Q: What is the target, and where does the binder sit?

A: The target is RelE, a bacterial mRNA interferase toxin. The binder is a nanobody, modelled against several strands and neighbouring loops rich in lysine and arginine.

Q: Here is the target sequence: MMIFKLVFTKASNKEWRKLGYGIRQQLDKKLQQRLQNPRVPKDKLREYKNLYKIKLKKSGYRLIYEVKDQEIIILVLTIAKRENNQVYRNIH

And here is the starting nanobody: QLQLVESGGGLVQAGGSMRLSCAASGTISNFVVGWHRQAPGKQRELVAKILVGVTAYDDSVKGRFTISRDNTKNTVYLQMNSLKVEDTAVYYCAADLMTDGKYDYWGQGTQVTVSS

Folding the sequences together gives this model.
């Protein structure tokens, strides 16, 4: 019945535009599913009432969004990739 | 490699106020940044955390402590008001990029001592 609207901040929009096509397409697919059912219990950030994550396991990307019930929006807060520099350097 | 440096700790009387600072060596805007504390003989516990302006607090400090961030200075603050003797601890700043509660980067800590 209620479908949420996808919204980006200025900062998260910049991060979104910098993504490669494949990563953006994977995240967009998951986001479209979340617009219909934004509160996915397994992906809730602990101790935050309204923050959720989407992770791409293979690529190491994660996207954090906030569910805003009054505005009926999903607000994308940040998109980041895990850097493997520490793991790479510690091995050597 | 991200480095975090806490400052602002010291001795304060109960009922007083203190502001801690956590300066990062690089951009922390995408991180969950948390203040943790460890009292003598106790386990380290999360006190407050912030992600892109969204905050969360342990119940023991809610209403007394305020976490904030200044992204232009790569600095996170903890304003502590109405301090109690039980707030005495070493306070640590930590950062968690993957938002899974596994903080990969830690500061050295700053001592806060609240006297009666």
């Amino acid at each position: 019945m209620m479908i949420f609207k996808l919204v980006f901040t200025k900062a998260s929009n910049k991060e979104w535009r910098k993504l490669g096509y494949g990563i953006r397409q994977q995240l967009d697919k998951k986001l479209q599913q979340r617009l219909q059912n934004p509160r996915v219990p397994k992906d809730k950030l602990r101790e935050y009432k309204n923050l959720y994550k989407i992770k791409l396991k293979k690529s190491g990307y994660r996207l954090i969004y906030e569910v805003k019930d009054q505005e009926i929006i999903i607000l994308v807060l940040t998109i980041a990739k895990r850097e493997n520099n520490q793991v790479y350097r510690n091995i050597h | 490699q991200l480095q975090l440096v806490e400052s602002g700790g010291g001795l304060v009387q109960a009922g007083g106020s203190m502001r801690l600072s956590c300066a990062a060596s690089g951009t922390i805007s995408n991180f969950v940044v948390g203040w943790h504390r460890q009292a003598p003989g106790k386990q380290r516990e999360l006190v407050a955390k912030i992600l892109v302006g969204v905050t969360a607090y342990d119940d023991s400090v809610k209403g007394r402590f305020t976490i904030s961030r200044d992204n232009t200075k790569n600095t996170v603050y903890l304003q502590m008001n109405s301090l109690k003797v039980e707030d005495t601890a070493v306070y640590y700043c930590a950062a968690d990029l993957m938002t899974d509660g596994k903080y990969d980067y830690w500061g050295q800590g700053t001592q806060v001592t609240v006297s009666s």

How should I read the comparisons?

A: Every gain, loss or tie is a computed estimate, as is every structure, and none is measured. Each candidate is compared with the parent sequence, the best design up to that point. Substitutions are always in the binder, and numbering runs sequentially along each chain, without an antibody scheme.

Q: What about p.Asn30Tyr + p.Lys49His?

A: In CDR1, binder Asn30 hydrogen-bonds to target Arg62 and Thr78 and touches Ala80. In CDR2, binder Lys49 forms a salt bridge with target Glu47, bonds to the Arg46 backbone and lies against Tyr48. The pair underperforms heavily in silico, leaving no reliable binding geometry. Lost polar contacts are a plausible cause, but neither substitution can be singled out.

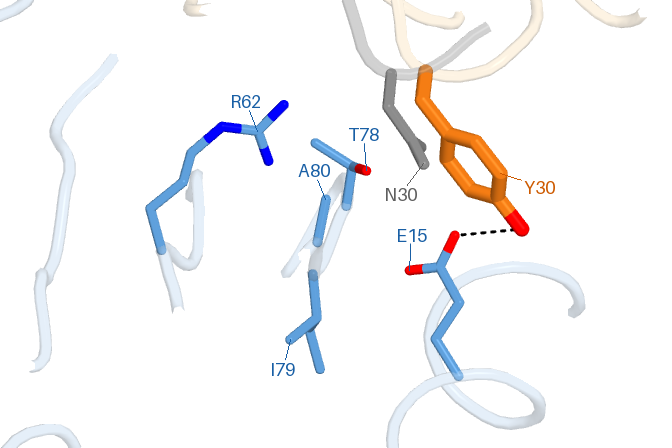
The p.Asn30Tyr site, with the old side chain gray, the new one orange, and target residues including Arg62, Thr78 and Ala80 blue. These views use one predicted model apiece and draw its polar contacts as dashes; the text follows the consensus of the predictions, so the two can differ.

Q: And p.Met98Thr?

A: Binder Met98, in CDR3, rests against target Arg62 and Arg82. Threonine underperforms by a wide margin in silico, and the complex becomes uncertain. A short, branched side chain probably cannot follow the arginines' hydrocarbon stems as methionine can.

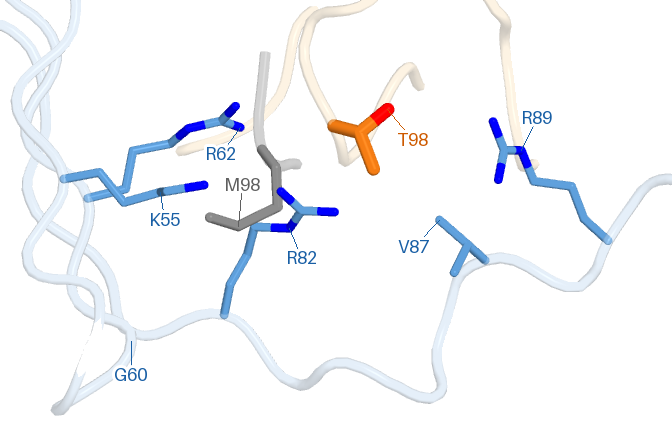
The p.Met98Thr site with target Lys55, Arg62 and Arg82.

Q: How does p.Thr99Asn fare?

A: Binder Thr99, also in CDR3, contacts target Leu45, Arg62 and Ile64. In silico, this candidate greatly underperforms and cannot be placed with confidence. A polar amide may suit that partly hydrophobic patch poorly.

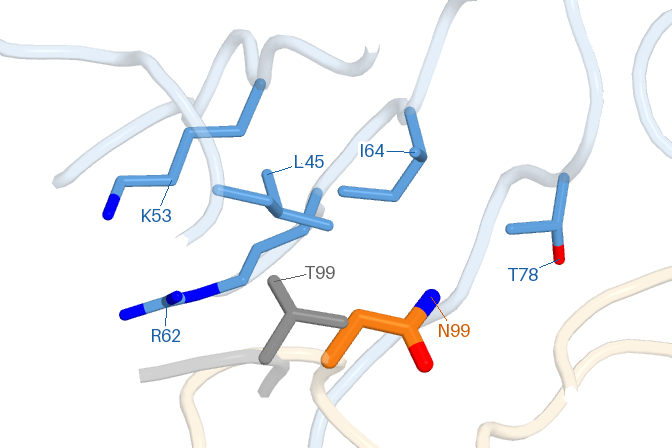
The p.Thr99Asn site with target Leu45, Arg62 and Ile64.

Q: What does p.Gly53Asp do?

A: Binder Gly53, in CDR2, has no lasting target contact. The candidate roughly matches the parent sequence in silico and is not kept. Aspartate finds no partner either, which may explain the tie, although binder Lys49 stops packing against target Glu47.

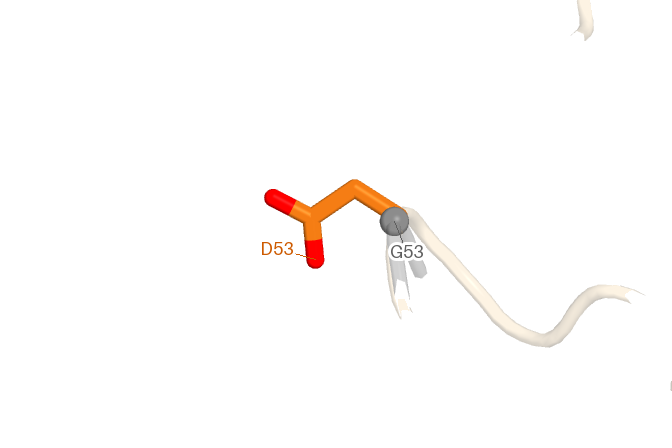
The p.Gly53Asp site, with no target residue near enough to draw.

Q: What about p.Met98Tyr?

A: This replaces the binder methionine lying against target Arg62 and Arg82. It underperforms severely in silico, with no dependable pose. A rigid ring may adapt to the arginines less readily than a flexible chain.

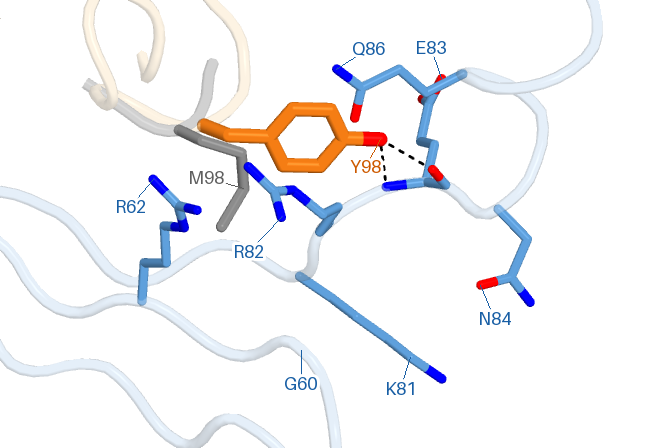
The p.Met98Tyr site with target Gly60, Arg62 and Arg82.

Q: And p.Lys49Glu + p.Met98Val?

A: Binder Lys49 pairs with target Glu47, while binder Met98 meets the two arginines. Together the substitutions underperform sharply in silico, and the docking is unresolved. Glutamate could repel target Glu47 and valine could lack reach, but their effects are not separated.

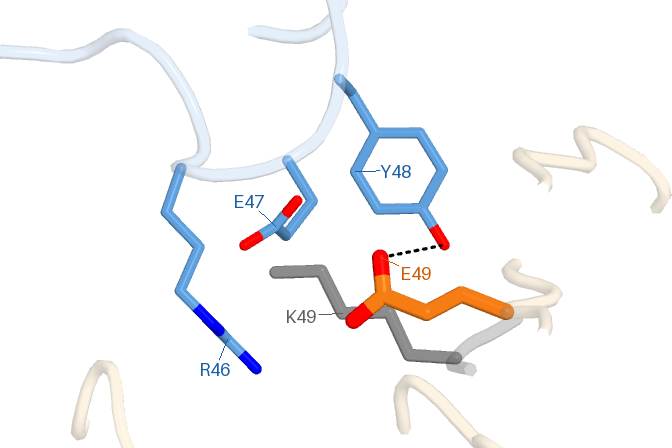
The p.Lys49Glu site with target Arg46, Glu47 and Tyr48.

Q: What happens with p.Tyr105Thr?

A: Binder Tyr105, at the end of CDR3, makes no consistent target contact. Its replacement strongly underperforms in silico and yields no trustworthy complex. The contacts do not explain this; the ring might support the loop's shape.

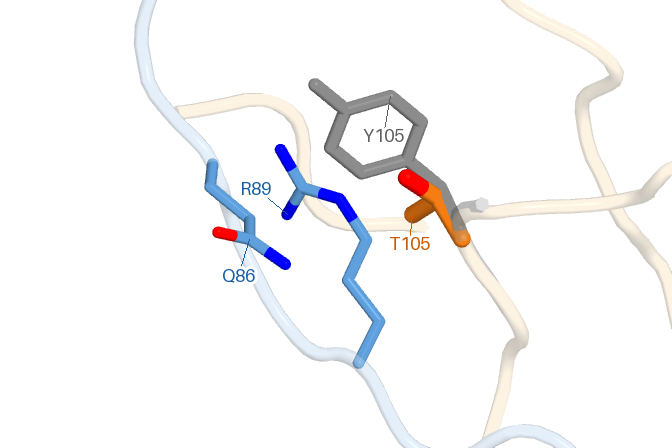
The p.Tyr105Thr site with target Gln86 and Arg89.

Q: How about p.Gly101Asp?

A: Binder Gly101, in CDR3, has no regular partner on the target. This candidate outperforms by a wide margin in silico and becomes the parent sequence. The aspartate forms a salt bridge with target Arg46, which probably outweighs the nearby negative charge of target Glu47.

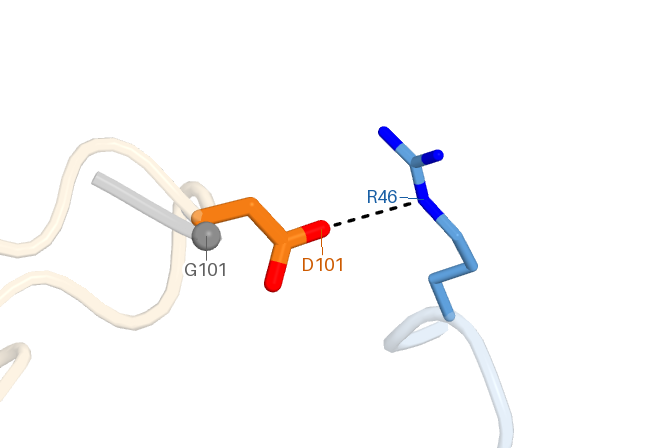
The p.Gly101Asp site with target Arg46.

Q: What about p.Gly53Asp + p.Thr55Met?

A: In the binder's CDR2, Gly53 has no stable contact and Thr55 only grazes target Tyr48. The pair outperforms in silico, so both are carried forward. Asp53 remains unpartnered and Met55 just brushes the same tyrosine, leaving the gain unexplained. The earlier tie for aspartate hints at methionine, but that comparison involves a different parent sequence.

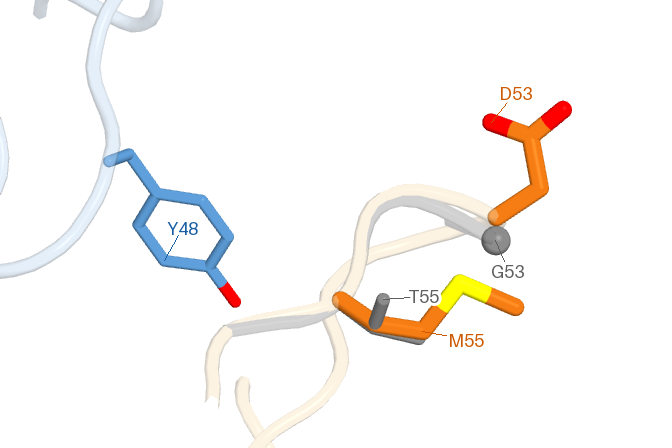
The p.Gly53Asp + p.Thr55Met sites with target Tyr48.

Q: And p.Thr99Gly?

A: Binder Thr99 contacts target Leu45, Arg62 and Ile64, and now also has a backbone hydrogen bond to Lys53. Glycine outperforms it in silico and is kept. The position itself hardly touches the target, but binder Asp100 gains a salt bridge with target Lys55, and binder Lys49 a backbone hydrogen bond to target Tyr48. Binder Leu51 also replaces binder Val52 against target Thr78. Glycine may let the loop settle so that other residues fit better.

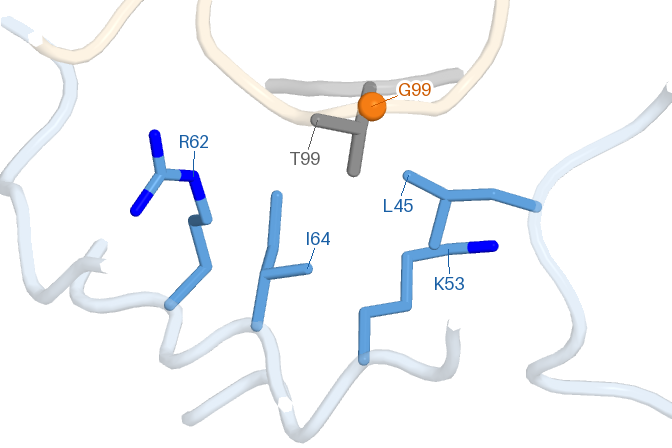
The p.Thr99Gly site with target Leu45, Lys53, Arg62 and Ile64.

Q: How does p.Met98Trp compare?

A: Binder Met98 still lies against target Arg62 and Arg82. Tryptophan underperforms in silico. It keeps both contacts and adds target Lys55, Gly60 and Tyr61, so touching more is not enough. Its rigid bulk may compromise the fit.

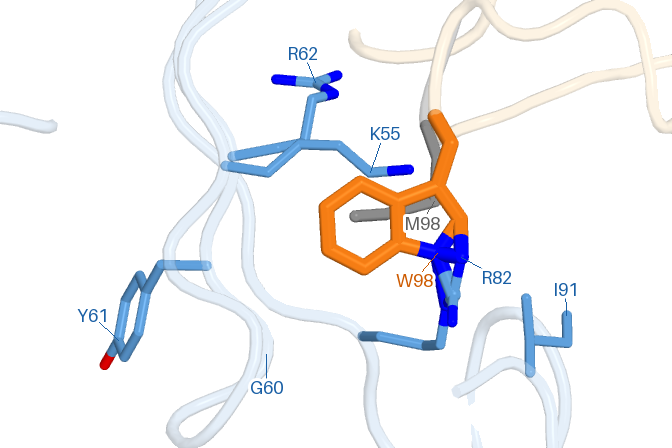
The p.Met98Trp site with target Lys55, Gly60, Tyr61, Arg62 and Arg82.

Q: What about p.Asn30Arg + p.Leu97Pro?

A: Binder Asn30 bonds to target Thr78 and touches Ala80; both it and binder Leu97, in CDR3, make backbone hydrogen bonds to target Arg62. In silico, the pair underperforms greatly. Both backbone bonds survive, and the new arginine reaches target Glu15 and the Ile79 backbone. However, the Thr78 hydrogen bond and Ala80 contact disappear, and binder Leu51 leaves target Thr78. These losses or proline's stiffness could be responsible.

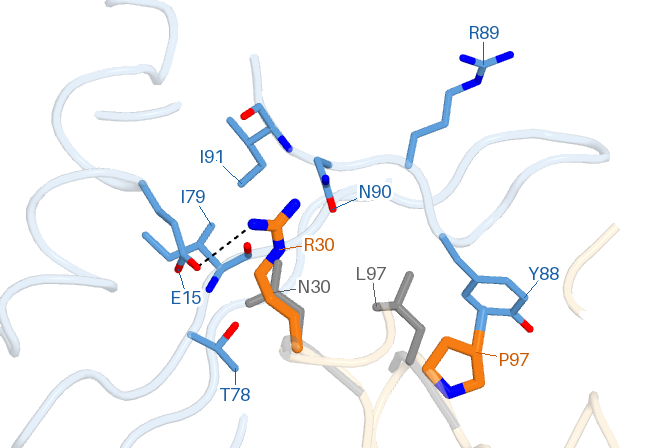
The p.Asn30Arg + p.Leu97Pro sites with target Glu15, Thr78 and Ile79.

Q: And p.Asn30Gly + p.Met98Trp?

A: Binder Asn30 engages target Arg62, Thr78 and Ala80, and binder Met98 the two arginines. This candidate underperforms heavily in silico. Glycine keeps only the backbone bond to target Arg62, tryptophan spreads as before, and binder Leu51 loses target Thr78. The drop exceeds that for tryptophan alone, suggesting that the asparagine side chain matters.

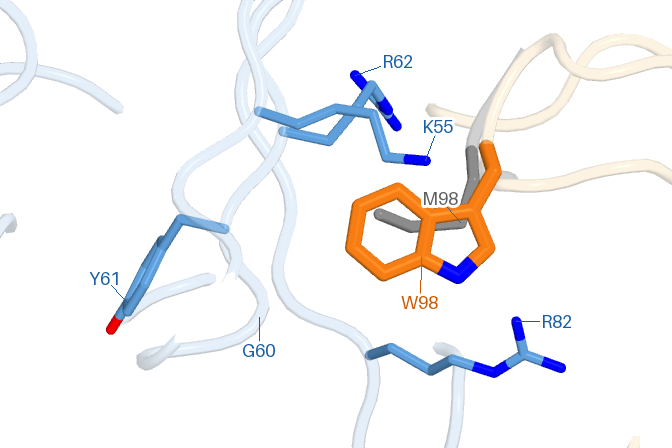
The p.Met98Trp site with target Lys55, Tyr61, Arg62 and Arg82.

Q: What does p.Leu97Gln do?

A: Binder Leu97 contributes a backbone hydrogen bond to target Arg62. With glutamine, the design underperforms in silico. That bond persists, and glutamine bonds to the backbone of target Lys81 and Glu83 and touches Arg82, which also pairs with binder Asp104. Binder Leu51 again loses target Thr78. The added polar contacts may not repay the cost of shedding water.

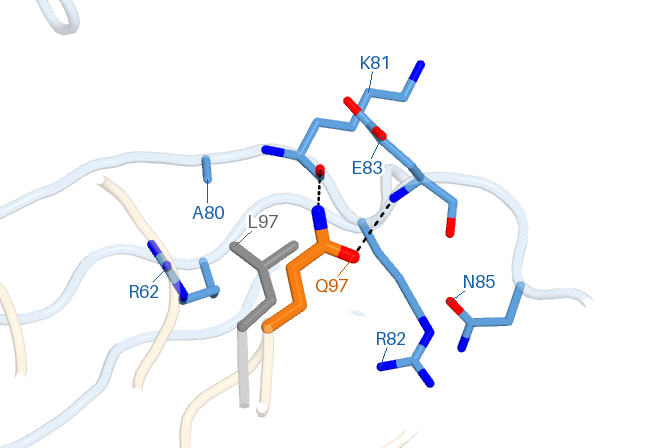
The p.Leu97Gln site with target Arg62, Lys81, Arg82 and Glu83.

Q: How about p.Leu97Phe + p.Gly99Ile?

A: Binder Leu97 bonds to target Arg62, while binder Gly99 skims target Leu45, Lys53 and Ile64. The combination underperforms sharply in silico. Phenylalanine meets target Arg82, and isoleucine covers target Leu45, Arg62 and Ile64. Yet binder positions 97 and 98 both lose target Arg62, and binder Lys49 and Leu51 give up the contacts gained with glycine. Added bulk may displace the loop, though neither substitution is isolated.

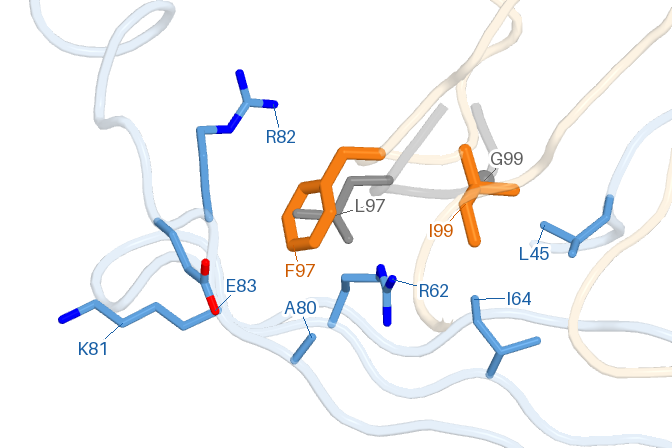
The p.Leu97Phe + p.Gly99Ile sites with target Leu45, Arg62, Ile64 and Arg82.

Q: What happens with p.Ala56Ile?

A: Binder Ala56, in CDR2, sits against target Glu47 and Tyr48. Isoleucine strongly underperforms in silico. It touches the same pair, but the binder's framework Leu46 loses target Glu47, binder Lys49 loses its backbone bond to target Tyr48, and binder Leu51 leaves target Thr78. Although binder Met98 gains target Lys55, the larger side chain seems to wedge this edge apart.

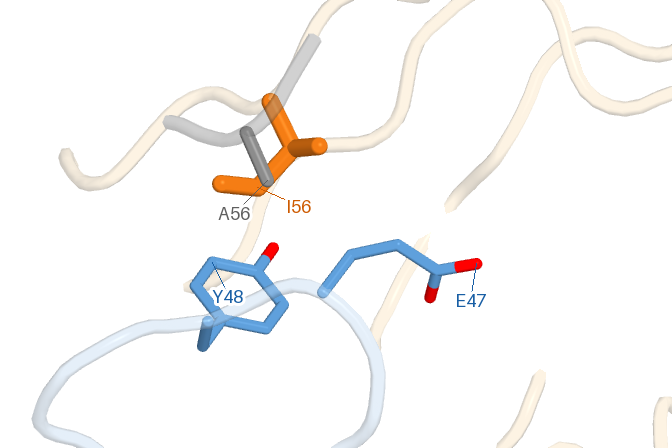
The p.Ala56Ile site with target Glu47 and Tyr48.

Q: And p.Met98Gly?

A: This removes the binder side chain resting on target Arg62 and Arg82. The candidate underperforms by a large margin in silico. Glycine makes only glancing contacts, binder Asn30 loses both hydrogen bonds, and binder Leu51 slips off target Thr78. A new salt bridge from binder Asp104 to target Arg82 does not compensate. Methionine probably steadies the interface beyond its own contacts.

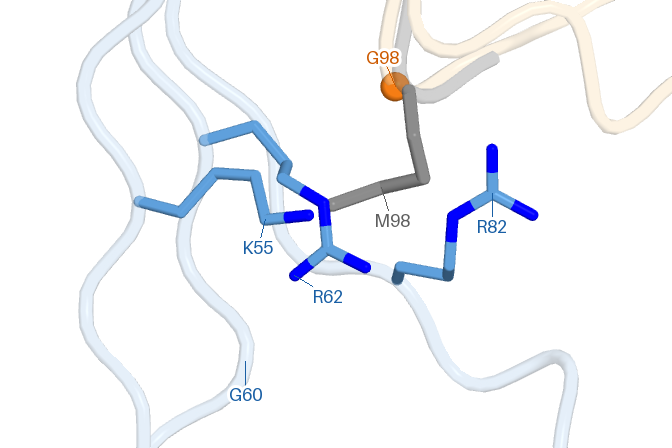
The p.Met98Gly site with target Lys55, Gly60, Arg62 and Arg82.

Q: What about p.Met55Phe?

A: Binder Met55 lightly touches target Tyr48. Phenylalanine comes out about level in silico, so methionine stays. The ring also only brushes that tyrosine, which may be why little changes.

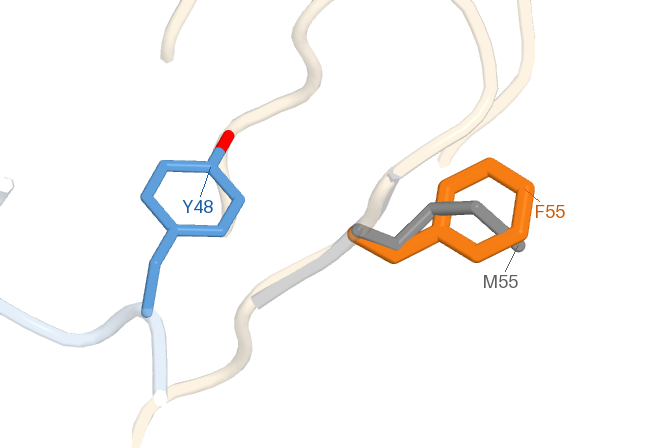
The p.Met55Phe site with target Tyr48.

Q: Which design is best overall?

A: The one carrying p.Gly53Asp + p.Thr55Met + p.Thr99Gly + p.Gly101Asp. It far outperforms the starting nanobody in silico, with a confidently predicted interface.

Its sequence is: QLQLVESGGGLVQAGGSMRLSCAASGTISNFVVGWHRQAPGKQRELVAKILVDVMAYDDSVKGRFTISRDNTKNTVYLQMNSLKVEDTAVYYCAADLMGDDKYDYWGQGTQVTVSS

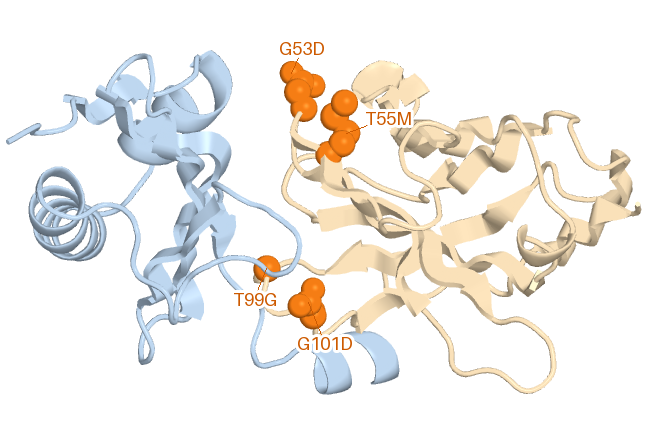
The whole final complex, with the target pale blue, the binder pale orange and side chains that differ from the start as orange spheres.

Q: What does this target want from a binder?

A: In CDR3, the predictions favor acidic residues facing basic ones: binder Asp101 beside target Arg46, and binder Asp100 paired with target Lys55. They prefer glycine at binder position 99 and a long, flexible methionine at 98 against target Arg62 and Arg82. Binder Leu97 and Asn30 hold target Arg62 through backbone hydrogen bonds, with the asparagine also bonding to target Thr78.

In CDR2, they favor positive Lys49 against target Glu47, a small Ala56, and hydrophobic Leu51 and Val54, with backbone bonds to target Tyr48. Binder positions 53 and 55 appear more tolerant.

The predictions argue against short or aromatic side chains at binder position 98, extra bulk at 56, asparagine at 99, glutamine at 97 and threonine at 105. Extra local contacts tend not to improve predicted binding when they cost established ones elsewhere.